User: The target is a general stress protein from Bacillales: MSSESLKERIAEVLKLNRIGVLSTIKDNRPYARYMTFHHEGFTLFTPTVEDTHKVEDIEDNPYVHILLGYEERERGEAFIEVEAEAETATNPDDRKKAWSEKVAEKYSGPEDERFIVLVCRPSVIRYRNDDEPESAEEIHL

The starting minibinder is: GRRIVVRIEPDDDGDADAGAYNIYTYLVDDAGVIASDHVEVVPFDDEDLLRVAALVARDFIRRLRQ

A model of the two together, with the target as the first chain:
Amino acid sequence: MSSESLKERIAEVLKLNRIGVLSTIKDNRPYARYMTFHHEGFTLFTPTVEDTHKVEDIEDNPYVHILLGYEERERGEAFIEVEAEAETATNPDDRKKAWSEKVAEKYSGPEDERFIVLVCRPSVIRYRNDDEPESAEEIHL
Amino acid sequence: GRRIVVRIEPDDDGDADAGAYNIYTYLVDDAGVIASDHVEVVPFDDEDLLRVAALVARDFIRRLRQ
């Protein structure tokens, strides 16, 4: 499919799915967990707790993988695989991208520095669906 | 007999709350806990919290059937 059509399909997956699996690297080994993701364009934002191992792991090695839309999909629905570099948000505008009802119960605003958000900037996004025996289509960013 | 228990609790552990929730899954019988798992997440809202809990429980149940 065309690059523009592929980007539209990826954007639809991002629009419809918030739950994904974030994989991080510690001492050359992968670790994974469910996270909830917000997005702006193809950039992913996820709130996290400050004192978790994943924050330290990302500071040491920023390369992450995100599997999004896979676990909740119905037959024939698409999902994406994201290769990205992660960092902790350094400004309120980036933290705001992960603002939600649950976060608002605890903090007065996204400017609160205790509100920790990981920003994941993709380099490759692969588009997949269940009925596809062919190679995944991908974009490079 | 054997039961599967899912507990969903807010994370009240100090300053770094961030709206996080703990999801615990247990396989129990009359003698106690046979297996357990634990996931922590910061959900959008109650609906997403329940969705993550369902995935965690499903993954736990599938593992027990191996």

Where do they meet?

Reply: The binder's third strand lies by target Thr36, and its helix covers target Ile19 and Tyr34. Charged target residues ring the site, including Arg18, Lys102, Glu71 and Glu72. All structures and binding effects here are computed estimates that await experimental confirmation.

User: Take that binder as the template. Do glutamate in place of Tyr21 and arginine in place of Val56 push affinity up or down?

Reply: Far down, by prediction, with no reliable pose. In the template, Tyr21 hydrogen-bonds to target Lys102 and Val56 rests on target Tyr34. A long, charged arginine may suit that aromatic contact poorly, but either mutation could be responsible.

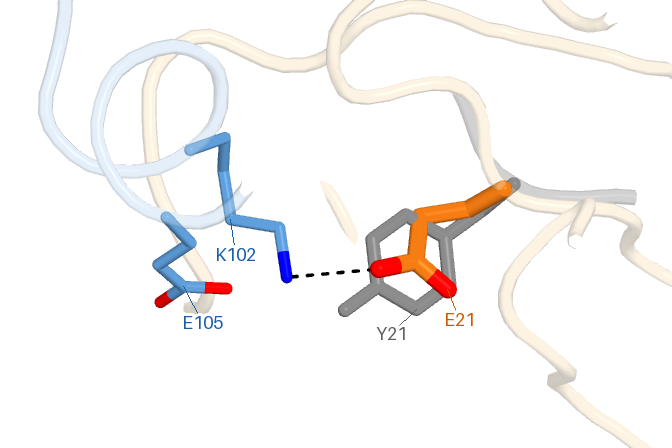
Glutamate replacing Tyr21 near target Lys102 and Glu105, with the old side chain gray, the new orange and target residues blue. These views use one predicted model apiece and draw its polar contacts as dashes; only those that persist from model to model count as bonds in the text.

User: Is the effect of alanine in place of Val41, isoleucine in place of Val42 and Leu55, and glutamate in place of Phe44 positive, negative or null?

Reply: Positive in the prediction, so this becomes the template. The pose shifts: position 42 trades a backbone bond to target Thr36 for strand pairing with target Tyr34, which binder Glu40 joins. Phe44 lay against target Arg18, His38 and Ser100; Glu44 makes a salt bridge to the first and hydrogen bonds to the others, plausibly suiting this polar patch better. Ala41 makes little contact, Ile55 meets target Ile19, and binder Tyr21 leaves target Lys102. No mutation earns sole credit.

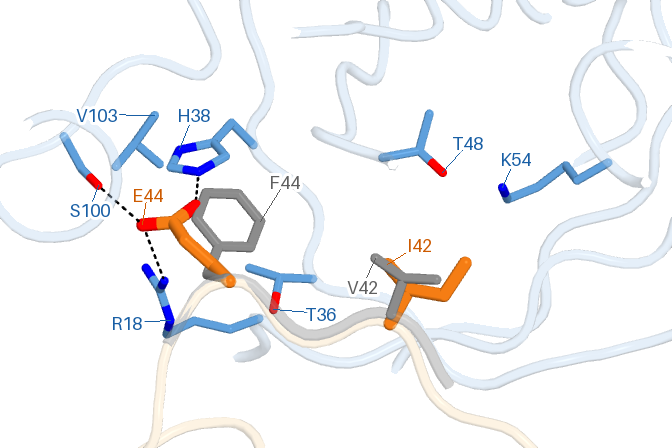
Glutamate replacing Phe44 and isoleucine replacing Val42 near target Arg18, Thr36, His38 and Ser100, with the old binder laid onto the new pose.

User: Would leucine in place of Ile55 and alanine in place of Asp59 help or hurt?

Reply: Hurt badly, the prediction says, and no dependable pose emerges. Ile55 touches target Ile19 and Glu71, while Asp59 has no steady partner. The shifted pose may prefer isoleucine's shape, though alanine's part is unresolved.

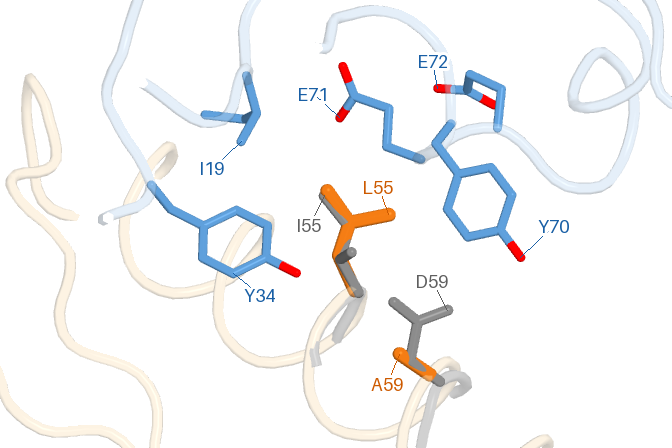
Leucine replacing Ile55 and alanine replacing Asp59, overlaid on the template pose near target Ile19, Tyr34 and Glu71.

User: Assess whether isoleucine in place of Val52 and valine in place of Asp59 damage binding.

Reply: They don't; predicted binding improves, and both are carried forward. Ile52 keeps valine's contacts with target Ile19 and Tyr34, its extra carbon perhaps filling that hydrophobic patch better. Val59 gains contact with target Glu71 and removes a negative charge near it. Either could help.

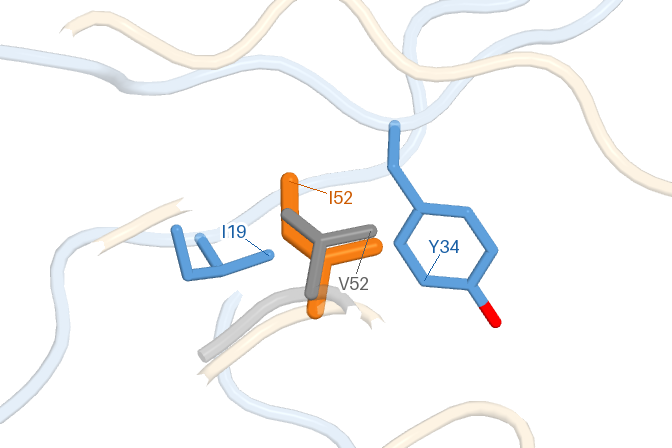
Isoleucine replacing Val52 beside target Ile19 and Tyr34.

User: Suppose the template acquires glycine in place of Ala18, arginine in place of Ile55, methionine in place of Arg58 and threonine in place of Val59. Which way does binding move?

Reply: Sharply downward, most likely, with no convincing predicted pose. Methionine cannot reproduce Arg58's salt bridge and hydrogen bond to target Glu71, and Arg55 brings charge to target Ile19 and Tyr34. Both are plausible culprits; Ala18 only grazes target Val49, and Val59 touches Glu71.

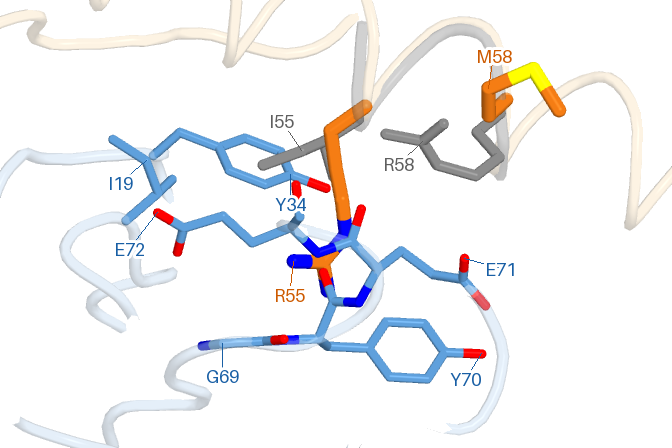
Arginine replacing Ile55 and methionine replacing Arg58, overlaid on the template pose near target Ile19, Tyr34 and Glu71.

User: Would aspartate in place of Glu40 and proline in place of Ile52 tighten or loosen the grip?

Reply: Loosen it greatly, by prediction, leaving the placement uncertain. Glu40 pairs with target Tyr34 through its backbone, which aspartate could also do. Proline is the likelier problem: it disrupts helices, here just where Ile52 meets target Ile19 and Tyr34.

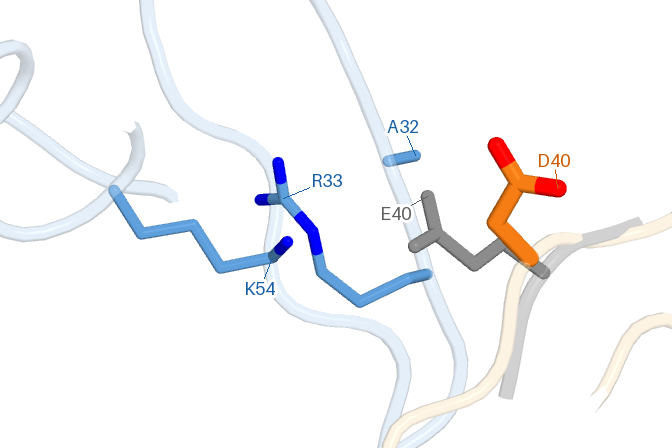
Aspartate replacing Glu40, overlaid on the template pose near target Ala32, Arg33 and Lys54.

User: What's your opinion of glutamine in place of Asp11, lysine in place of Asp13, aspartate in place of Glu40 and leucine in place of Ile42: affinity up or down?

Reply: Neither direction, the prediction suggests, so the template stays. Positions 11 and 13 have no lasting target contact either way. Asp40 and Leu42 preserve the backbone pairing with target Tyr34, and Leu42 still touches target Arg33 and Met35. That strengthens the case against proline in the previous mutant.

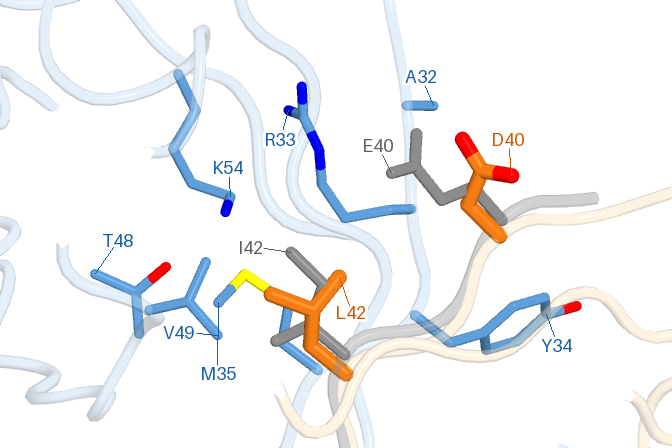
Leucine replacing Ile42 and aspartate replacing Glu40 along target Arg33, Tyr34 and Met35.

User: Is the effect of tyrosine in place of Gly14 and glutamate in place of Arg51 positive, negative or null?

Reply: Positive, as computed, and this is the new template. Tyr14 reaches target Val49 and Asp51, where glycine had no steady contact. Glu51 gives up arginine's contacts with target Arg18, Ile19 and Glu72 and sits near the like-charged target Glu71. The contacts make tyrosine the easier explanation, but the two aren't separated.

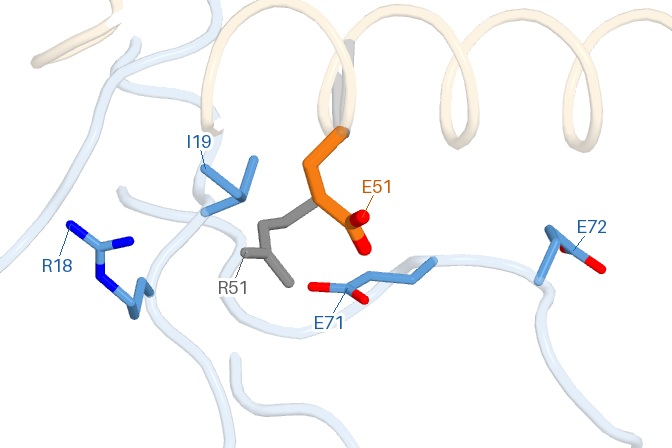
Glutamate replacing Arg51 near target Arg18, Ile19, Glu71 and Glu72.

User: Would phenylalanine in place of Glu44 and lysine in place of Glu51 help or hurt?

Reply: Hurt, by a large predicted margin. Phe44 keeps the backbone bond to target Thr36 but loses the hydrogen bonds to target His38 and Ser100. Lys51 removes the like-charge pairing and touches target Ile19, so the lost polar bonds seem the likelier cause.

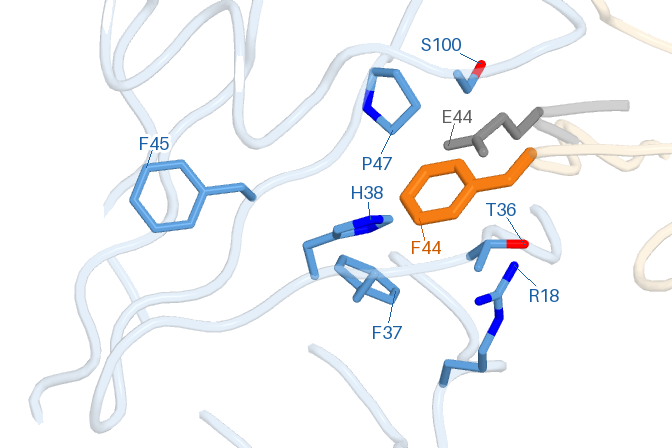
Phenylalanine replacing Glu44 among target Arg18, Thr36, His38 and Ser100.

User: Assess whether valine in place of Ala20 and arginine in place of His38 damage binding.

Reply: They don't; predicted binding is stable, and the template stands. Val20 makes fuller contact with target Val49, while binder Tyr14 loses target Asp51. Neither residue at binder position 38 engages the target steadily.

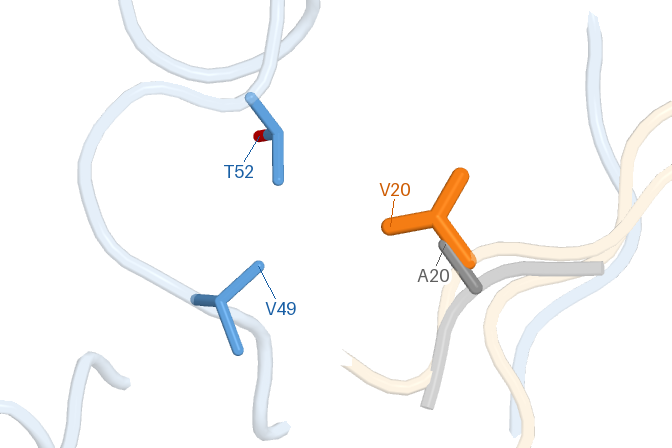
Valine replacing Ala20 near target Val49 and Thr52.

User: If the template acquires leucine in place of Pro43, serine in place of Asp45, glutamine in place of Glu47 and threonine in place of Glu51, where does binding go?

Reply: Steeply downward, most likely; the prediction finds no trustworthy pose. Asp45 and Glu47 both form salt bridges with target Lys102, which neutral replacements cannot. Pro43 hardly meets the target but may stiffen its loop, and Glu51 has no obviously favorable contact. The cause remains ambiguous.

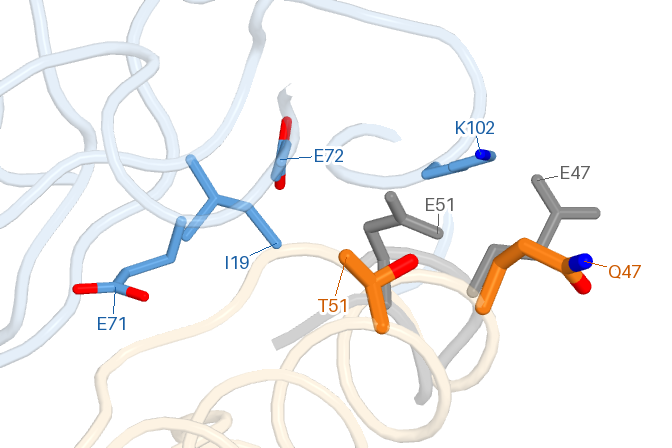
Threonine replacing Glu51 and glutamine replacing Glu47 near target Ile19, Glu71 and Lys102.

User: Would alanine in place of Glu9 and asparagine in place of Asp11 tighten or loosen the grip?

Reply: Loosen it, according to the prediction. Neither position holds the target before or after. Nearby, binder Asp15 gains target His53 and binder Tyr14 loses target Asp51, but the contacts don't explain the decline.

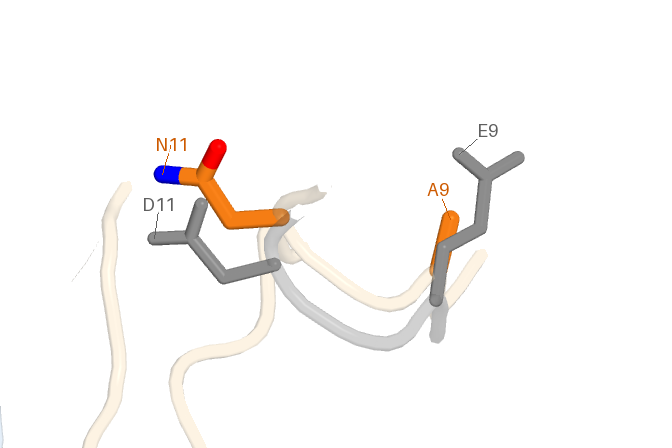
Alanine replacing Glu9 and asparagine replacing Asp11, with no target residue close enough to draw.

User: Do lysine in place of Tyr14, asparagine in place of Ile55, and tyrosine in place of Val56 and Val59 push affinity up or down?

Reply: Far down, as modelled, without a settled pose. Tyr14's ring leaves target Val49, and polar asparagine replaces the hydrophobic partner of target Ile19. Tyrosines may also be too bulky where the valines meet target Tyr34 and Glu72.

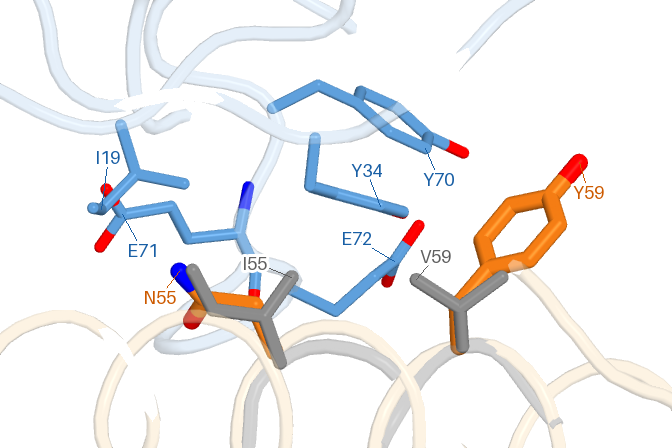
Asparagine replacing Ile55 and tyrosine replacing Val59, overlaid on the template pose near target Ile19, Tyr34 and Glu72.

User: Is the effect of phenylalanine in place of Tyr14, valine in place of Ala20, isoleucine in place of Ala41 and leucine in place of Ile55 positive, negative or null?

Reply: Strongly negative in the prediction, with no credible pose. Val20 was tolerated earlier. Phe14 drops the hydroxyl from a ring touching target Asp51, Ile41 might crowd target Arg33 and Tyr34, and Leu55 reshapes the side chain meeting target Ile19. Any could contribute.

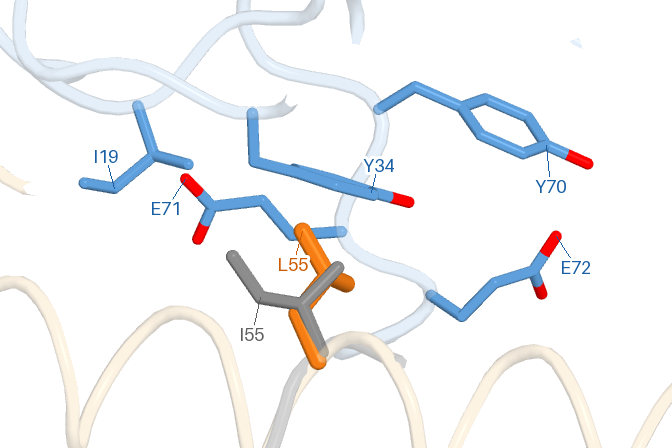
Leucine replacing Ile55, overlaid on the template pose near target Ile19, Tyr34 and Glu71.

User: Would tryptophan in place of Tyr14 and leucine in place of Ile55 help or hurt?

Reply: Hurt considerably, by prediction. Trp14 loses target Val49 and Asp51. Leu55 trades target Ile19 for Tyr34, and binder Arg58 loses its hydrogen bonds to the backbone of target Glu71 and Glu72. Every mutant restoring Leu55 fares poorly, which suggests this pose prefers isoleucine, though leucine never appears alone.

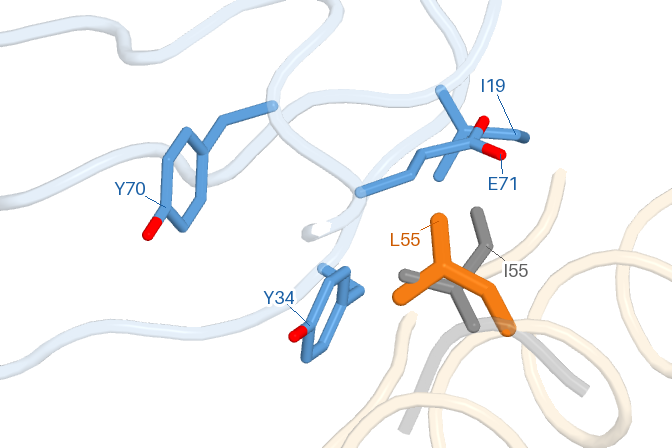
Leucine replacing Ile55 beside target Ile19, Tyr34 and Glu71.

User: Assess whether lysine in place of Glu47 and Arg62 damages binding.

Reply: It doesn't; computed binding is about level, and the template is retained. Lys62 preserves arginine's salt bridge with target Glu72. Lys47 loses the bridge to target Lys102, which seems dispensable, perhaps because binder Asp45 also pairs there.

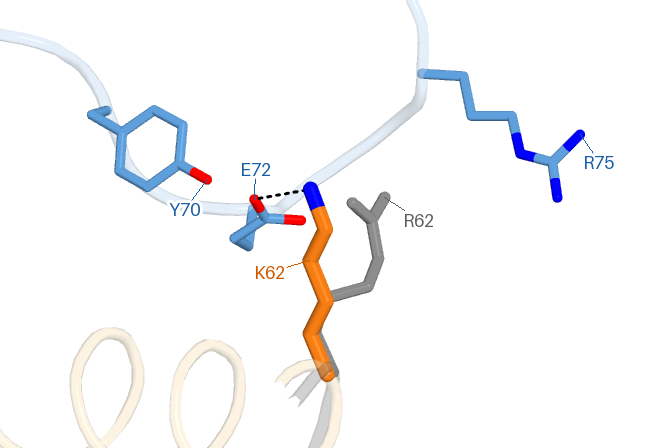
Lysine replacing Arg62 near target Tyr70, Glu72 and Arg75.

User: Which design is best overall?

Reply: The template carrying Tyr14, Ala41, Ile42, Glu44, Glu51, Ile52, Ile55 and Val59, predicted to bind far better than the start, with a confidently modelled interface: GRRIVVRIEPDDDYDADAGAYNIYTYLVDDAGVIASDHVEAIPEDDEDLLEIAAIVARVFIRRLRQ

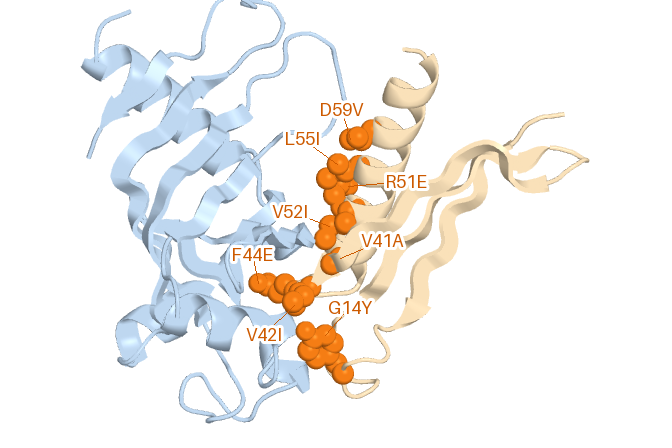
The final complex, with the target pale blue, the binder pale orange and side chains differing from the start as orange spheres.

User: What does this target want from a binder?

Reply: The predictions favor a strand pairing with target Tyr34 through binder positions 40 and 42, with isoleucine or leucine at 42. Beside it, they favor an intact helix presenting branched hydrophobic side chains: Ile52, Ile55 and Val56 over target Ile19 and Tyr34, with Val59 alongside.

Around that core, they favor Glu44 bonding to target His38 and Ser100, acidic Asp45 and Asp48 facing target Lys102 and Arg18, Arg58 gripping the target's Glu71–Glu72 backbone, a positive charge at 62, and Tyr14 against target Val49.

They argue against proline in the helix, phenylalanine at 44, charged or bulky replacements at 55 and 56, and leucine at 55 in this pose. Since mutations always come in groups here, these individual preferences remain inferences.